The starting design is an antibody Fv directed at a phage protein from Monoglobus pectinilyticus.

Target sequence: MAKDIENILTIKINGKEVQSRPFAFEDYADMQDKHLRGHSGACKLCYGVLISMFKGTAANKEYIDTMSIAEKDMLCRKLLDIYLNTISEVNELIKNQ

Starting design: VH: QVQLKESGPGLVAPSQSLSITCTVSGFSLTNSRVNWVRQPPGKGLEWLGMISSGGILFYNSALKSRLSISKDNSKSQVFLKMNSLHTDDTARYYCARLSSSEDDYWGQGTTLTVSS VL: DIQMTQSPASLSASVGETVTITCRASGNVKGILAWYQQKQGKSPQLLVYYANNLADGVPSRFSGSGSGTQYSLKINSLQPEDFGSYYCQHSVQKPLTFGGGTKLEIK

Structure prediction before any mutation:
């Protein structure tokens, strides 16, 4: 597409891509709960939302828990980038109030 | 079974304050977000705000100066307070567990009338 | 803030007809768009989430579509229980804005 407008994650299982649902405001709220409570590691901020975004897919909690540390870190980094971009937008709104 | 039930004063004079209580059952407030939505008679839905499972607050900026959401996890209650009421605040007020996933749960709503 | 412009505001149709309701966002809502049905005197009920997924128990005559800033709800073969009001809502950022609504009436 001419513009990339989806904030989704993808996990490859047995050569097939499994896509998450989009990152929504509820996910931002859940990650902010952990961030403002002093959690700062990518895995600590991201795990619950990562599980929720893939709920009902082949990439369920059990599968994700078996993934390598490197694979988990890559997914969590991508999700964290989405979250941090959202923080920037919220902070700009607070400044302009 | 997941349930939410609103209770409020029904009738309030202008310039006074509103307090509505949402009592939930079938889930824990420590694991769920709760939203407030209102609907004036014969009109559409307006999102008011949300309290996260951890107590973080998000408000509709149009109402933020008058609006306060809080909760008591141990009592399974969420509270909506609104100051400086106008007749325009007359509406049905809902609490709801909204999700960008497959299931939403709404209370039946409670009507607030702001009248002299 | 992202505003949702819903059209038409009202619609008259007969049982058995097919209708389409549209929702335009003032900014990209990334497919994070829901459709609600509200019957008179009742709470809203979720019909569609993430633009094109039917909620549990929703008949297959309902379908959602769209991306970016334009979304549609299509109702095939209208039934008597389908008359009421319909709202779109985005959940991409706060405020979680609803469309103005479409009142679907029997002709």

Heavy-chain residues are marked H: and light-chain residues L:, numbered sequentially along each chain; unprefixed residues are the target's. All structures and binding outcomes here are computational estimates, and none has been measured.

The Fv sits on a target helix and the loop leading into it. H:R33 forms salt bridges with E26 and D30, while H:S52, H:S53 and the H:G54 backbone hydrogen-bond to D33. H:M50, H:F58, L:K94 and L:L96 surround F25, whose backbone bonds to that of L:S91. L:I32 and L:Y50 cover the loop from R21 to A24. Each design below is built on the running best and compared with it.

What happens with H:G54→H and L:K94→M?

Prediction: This design ranks far lower. Glycine in CDR-H2 offered its backbone to D33, and the CDR-L3 lysine lay against F25. No reliable pose emerges for the mutant. Histidine may crowd the turn beside D33, but either mutation could be responsible.

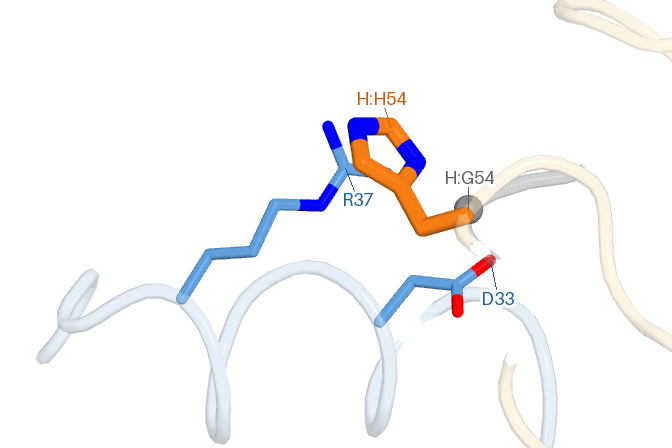
H:G54→H near D33 and R37, overlaid on the earlier pose, with the old side chain gray, the new one orange and target residues blue. Throughout, dashed lines are the polar contacts of just the one model drawn; only those that persist from model to model count as bonds in the text.

How does H:S100→K fare?

Prediction: The ranking is essentially unchanged. This CDR-H3 residue loses its backbone hydrogen bond to E26, and lysine only grazes the glutamate despite their opposite charges. A new bond from L:S91 to E26 may compensate.

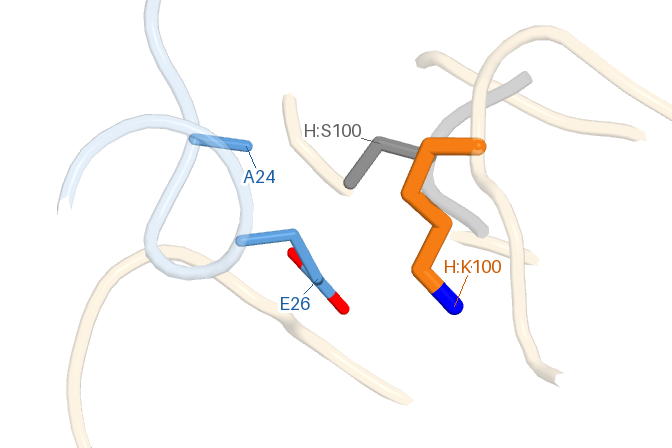
H:S100→K with A24 and E26.

What about H:S100→T with L:V92→A?

Prediction: The design is predicted to bind worse. Threonine trades the backbone bond to E26 for packing there and a hydrogen bond to R21, while H:F58 slips off Q32. L:92 only brushes F25 in either form. The contacts give no clear cause.

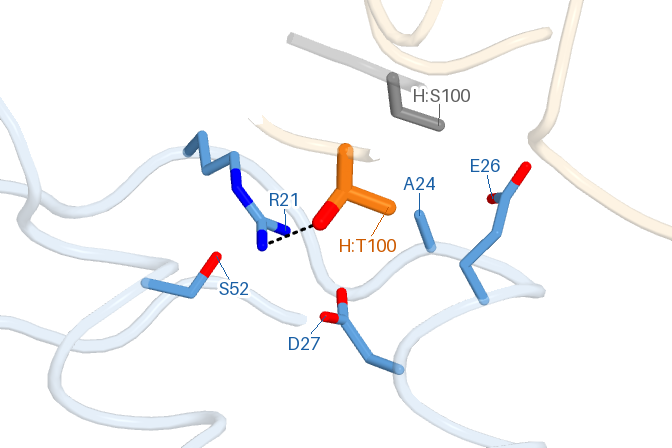
H:S100→T among R21, A24, E26 and D27.

What follows from H:S99→Y, L:S91→E and L:L96→M?

Prediction: The modelled interface deteriorates sharply. Originally H:S99 skimmed E26, L:S91 bonded to the F25 backbone and L:L96 packed against its ring. The mutant cannot be placed confidently, so added bulk and a negative charge near E26 are only possible explanations.

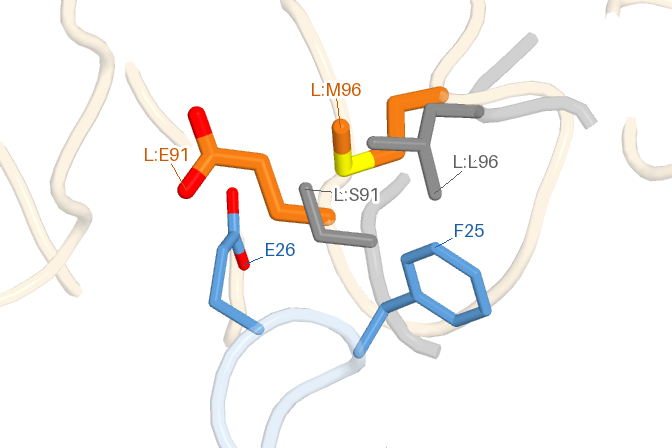
L:S91→E and L:L96→M with F25 and E26.

What does H:F58→T do alone?

Prediction: Predicted affinity falls steeply. The CDR-H2 phenylalanine spanned F25, Y28, A29 and Q32, and with threonine no dependable pose is found. A short, polar side chain probably cannot cover this largely nonpolar helix face.

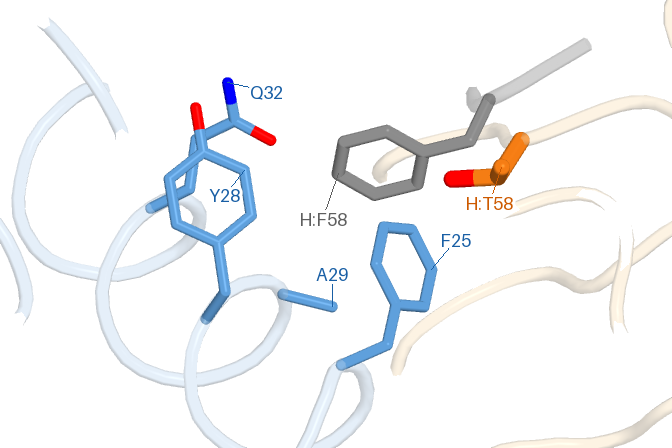
H:F58→T with F25, Y28, A29 and Q32.

How do H:G54→N, H:F58→V and L:S91→T perform together?

Prediction: They are computed to be strongly unfavorable. These positions held D33, the helix face and the F25 backbone, respectively, and the pose is again uncertain. Valine, like threonine, may be too small at H:58, though its effect is not isolated.

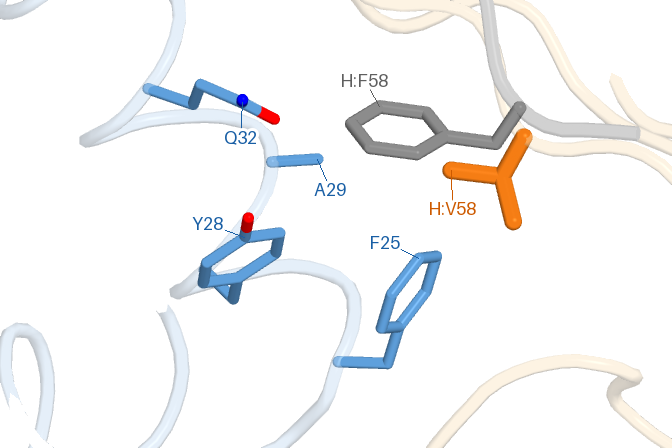
H:F58→V, overlaid on the earlier pose, with F25, Y28, A29 and Q32.

What is the effect of L:Y50→F and L:Q93→H?

Prediction: The modelled interface improves, making this the running best. Without its hydroxyl, the CDR-L2 ring gives up a hydrogen bond to R21 but still packs against R21 and P22, and adds A24. Histidine lightly touches V90 as well as F25. Nonpolar coverage of the loop may outweigh the lost bond, but either mutation could supply the gain.

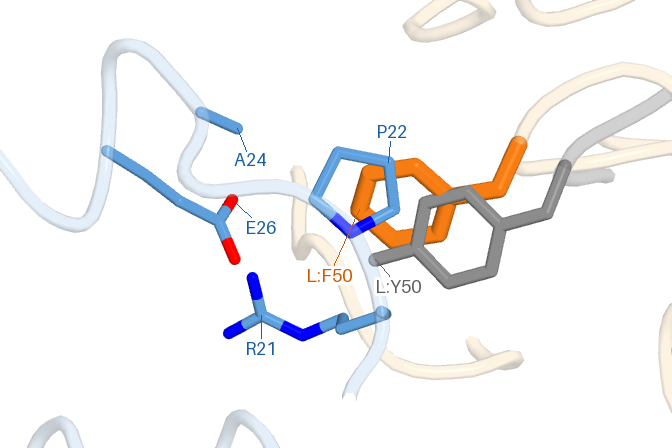
L:Y50→F with R21, P22, A24 and E26.

How does L:S91→F compare?

Prediction: It ranks lower. The backbone bond to F25 survives, but H:R33 loses its salt bridge to E26 and L:F50 leaves A24. New contacts from H:S99 to E26 and H:S101 to R21 apparently do not compensate. The large ring may displace its neighbors.

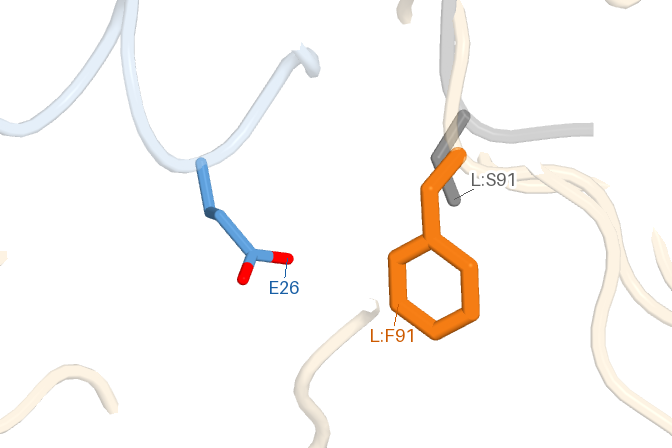
L:S91→F beside E26.

What comes of H:G55→K, H:S100→D and L:G31→K?

Prediction: The combination is predicted to bind worse. H:55 still just grazes D33, and L:31 has no steady contact before or after. Aspartate keeps the backbone bond to E26 but loses serine's additional hydrogen bond and brings two negative charges together, a plausible source of the penalty.

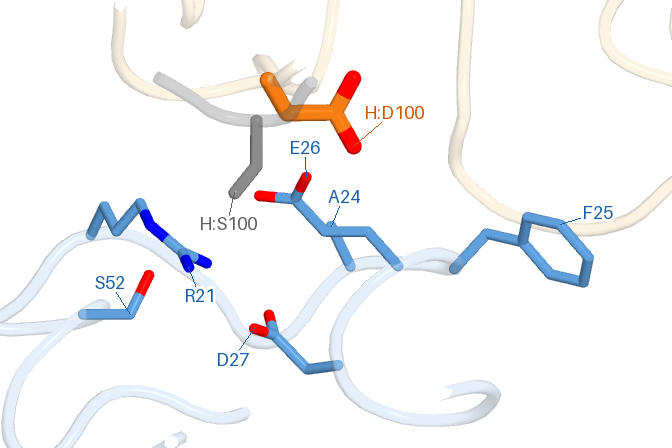
H:S100→D among R21, A24, E26 and D27.

Where do H:F58→Y, H:D104→E and L:K94→S lead?

Prediction: Predicted affinity rises, and all three enter the running best. Tyrosine keeps a ring against F25 and A29 while releasing Y28 and Q32. H:I56 picks up Q32, and H:S101 meets R21. Serine touches F25 as lysine did, and H:104 makes no lasting contact in either form. The contacts do not reveal which mutation helps.

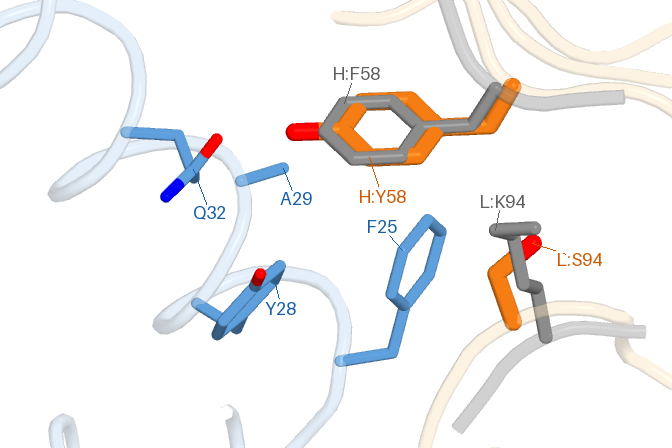
H:F58→Y and L:K94→S with F25, Y28, A29 and Q32.

What happens with H:R33→Y, H:S99→D and L:F50→M?

Prediction: The design ranks much lower. In CDR-H1, tyrosine packs against A29 and D30 and bonds to the D30 backbone, but both of arginine's salt bridges are gone. Aspartate adds negative charge near E26, while methionine retains R21 and P22. Poorer charge matching with this acidic helix is the likeliest explanation.

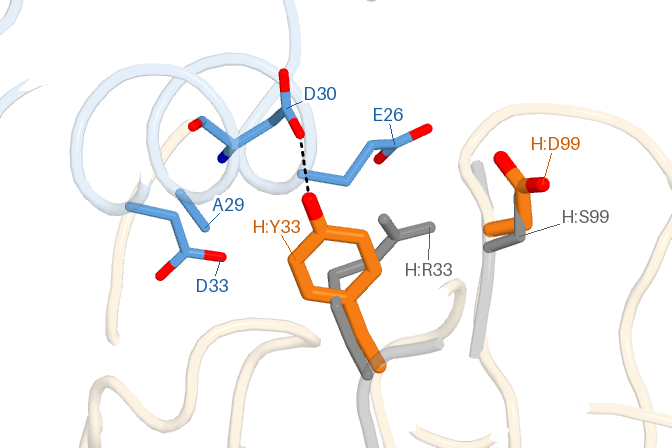
H:R33→Y and H:S99→D with E26, A29, D30 and D33.

How do H:G54→P, H:I56→L and L:F50→Y fare?

Prediction: The modelled interface deteriorates markedly. Proline, which lacks a backbone NH, packs against D33 where glycine bonded to it. Leucine keeps D33 but loses Q32 and L36. The H:S53–D33 bond and H:R33–E26 bridge also disappear, although L:Y50 regains its R21 bond and H:Y58 bonds to Q32. A disturbed CDR-H2 plausibly accounts for the drop.

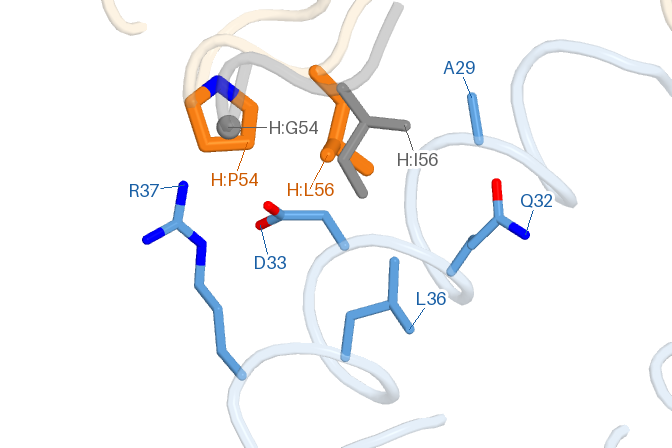
H:I56→L and H:G54→P with Q32, D33, L36 and R37.

What does H:S53→E change?

Prediction: The design ranks about level with the running best, which is retained. Glutamate lies near the like charges of D30 and D33, yet its backbone hydrogen-bonds to D33 in place of serine's bond. That may offset the repulsion.

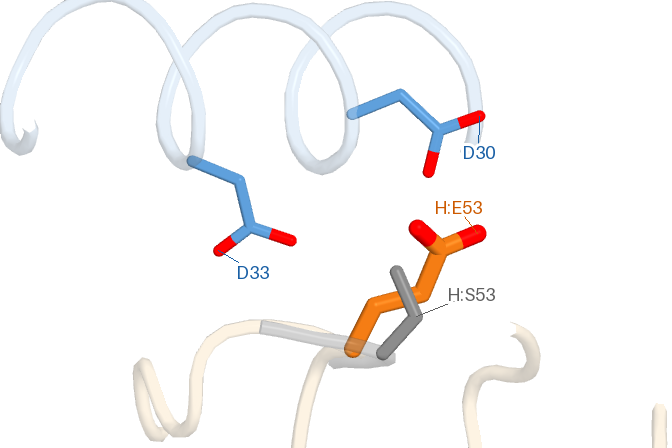
H:S53→E with D30 and D33.

What about H:S53→D, L:N28→K and L:I32→W?

Prediction: This set is computed to be highly unfavorable, with no trustworthy pose. Previously H:S53 bonded to D33, L:N28 had no steady partner and L:I32 rested on P22 and A24. Since glutamate was tolerated at H:53, tryptophan's bulk against the loop is a reasonable suspect, though unproven.

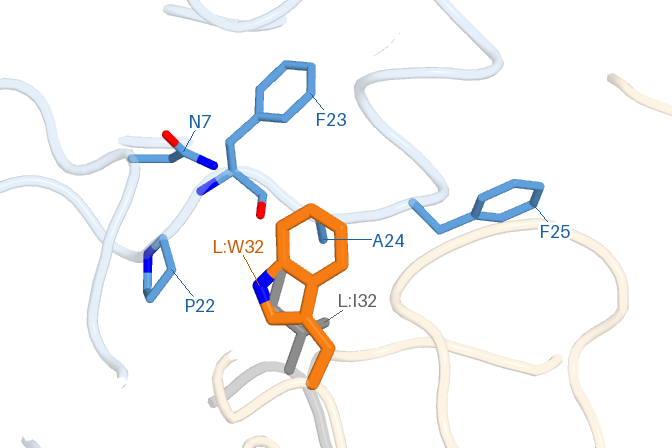
L:I32→W with N7, P22, F23 and A24.

What results from L:K30→L with L:F50→Y?

Prediction: Predicted affinity falls. In the running best, this CDR-L1 lysine forms a salt bridge with E89, whereas leucine merely skims I5, N7 and P22. Tyrosine restores the R21 bond, but the H:S101–R21 and L:H93–L93 contacts go. Losing the charge pair may matter, though the two mutations cannot be separated.

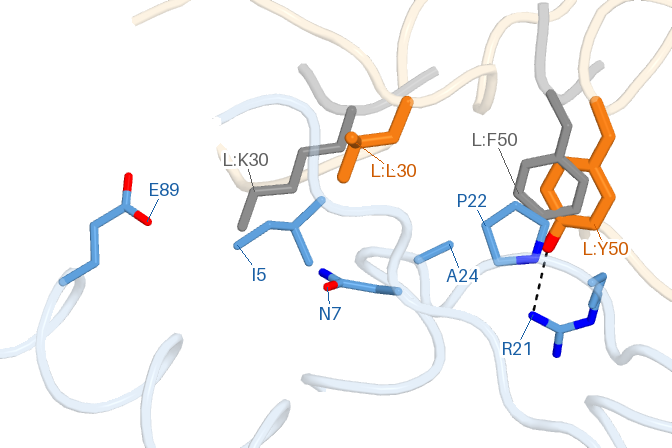
L:F50→Y and L:K30→L with N7, R21, P22 and E89.

How do H:Y58→L, H:S100→P and L:F50→M compare?

Prediction: The design is predicted to bind far worse. Leucine keeps F25 but misses A29. Proline lies against R21, A24 and E26 without serine's backbone bond, and methionine still covers R21 and P22. The H:R33–E26 and L:K30–E89 bridges are lost too, suggesting that nonpolar contact cannot replace the missing ring and polar links.

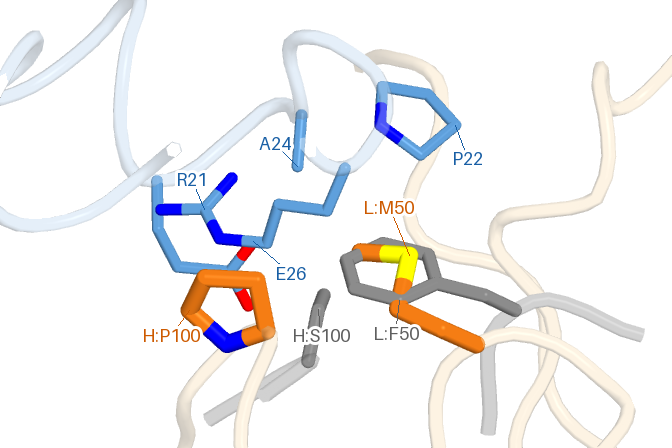
H:S100→P and L:F50→M with R21, P22, A24 and E26.

What does L:I32→V do?

Prediction: It ranks higher and becomes the running best. One carbon shorter, valine keeps A24 and lets go of P22. The contacts alone do not explain the gain, but a smaller CDR-L1 side chain may let the target loop settle more comfortably.

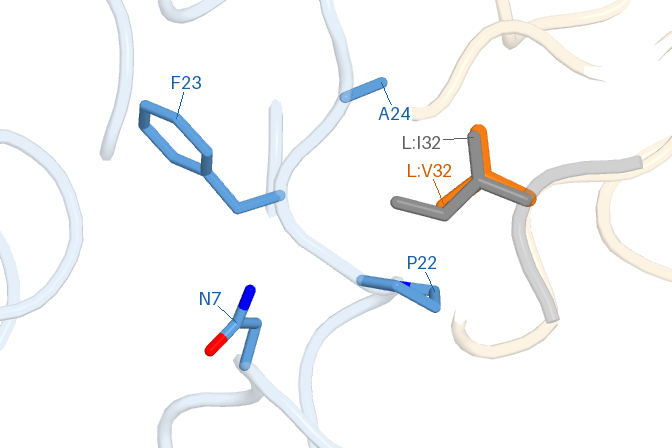
L:I32→V with N7, P22, F23 and A24.

What is the effect of H:I56→K and L:S94→L?

Prediction: The pair is computed to be unfavorable. Isoleucine packed against Q32, D33 and L36, all of which lysine only brushes, forming no salt bridge. Leucine touches F25 as serine did, and H:S53 gains a backbone bond to D33. Looser packing at H:56 is the more apparent cause.

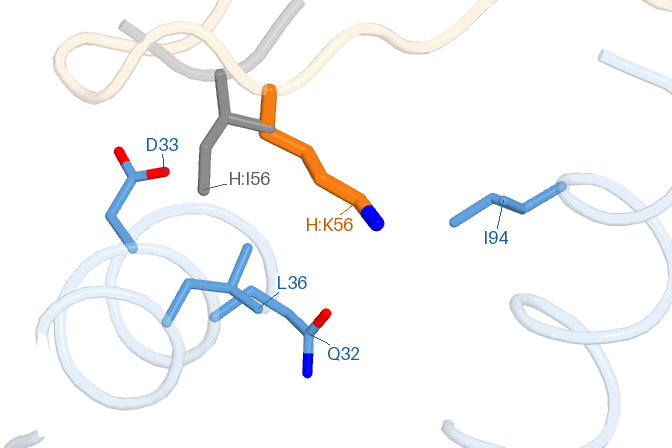
H:I56→K with Q32, D33 and L36.

The best design overall carries H:F58→Y, H:D104→E, L:I32→V, L:Y50→F, L:Q93→H and L:K94→S. It ranks far higher than the start, with a confidently modelled interface.

Final design: VH: QVQLKESGPGLVAPSQSLSITCTVSGFSLTNSRVNWVRQPPGKGLEWLGMISSGGILYYNSALKSRLSISKDNSKSQVFLKMNSLHTDDTARYYCARLSSSEDEYWGQGTTLTVSS VL: DIQMTQSPASLSASVGETVTITCRASGNVKGVLAWYQQKQGKSPQLLVYFANNLADGVPSRFSGSGSGTQYSLKINSLQPEDFGSYYCQHSVHSPLTFGGGTKLEIK

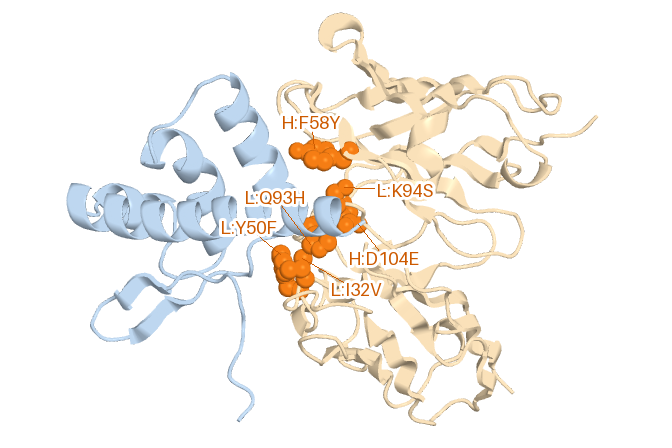
The whole final complex, with the target pale blue, the binder pale orange and side chains that differ from the start as orange spheres.

The predictions favor a binder that encloses F25 with nonpolar side chains, including H:M50, L:L96 and an aromatic ring at H:58 that also covers A29. Isoleucine at H:56 suits the helix through Q32 and L36. Against the target loop, they favor compact valine at L:32 and phenylalanine at L:50, although only valine was tested alone.

For the acidic surface, the favored design keeps H:R33 paired with D30, L:K30 paired with E89, H:S100 bonded to E26, and the serines and glycine at H:52–54 bonded to D33. Serine at L:91 holds the F25 backbone without apparent crowding. The predictions argue against shrinking H:58 or putting a bulky ring at L:91 and, less certainly because other mutations came along, against replacing H:G54, enlarging L:32, removing those positive charges or placing acids beside E26.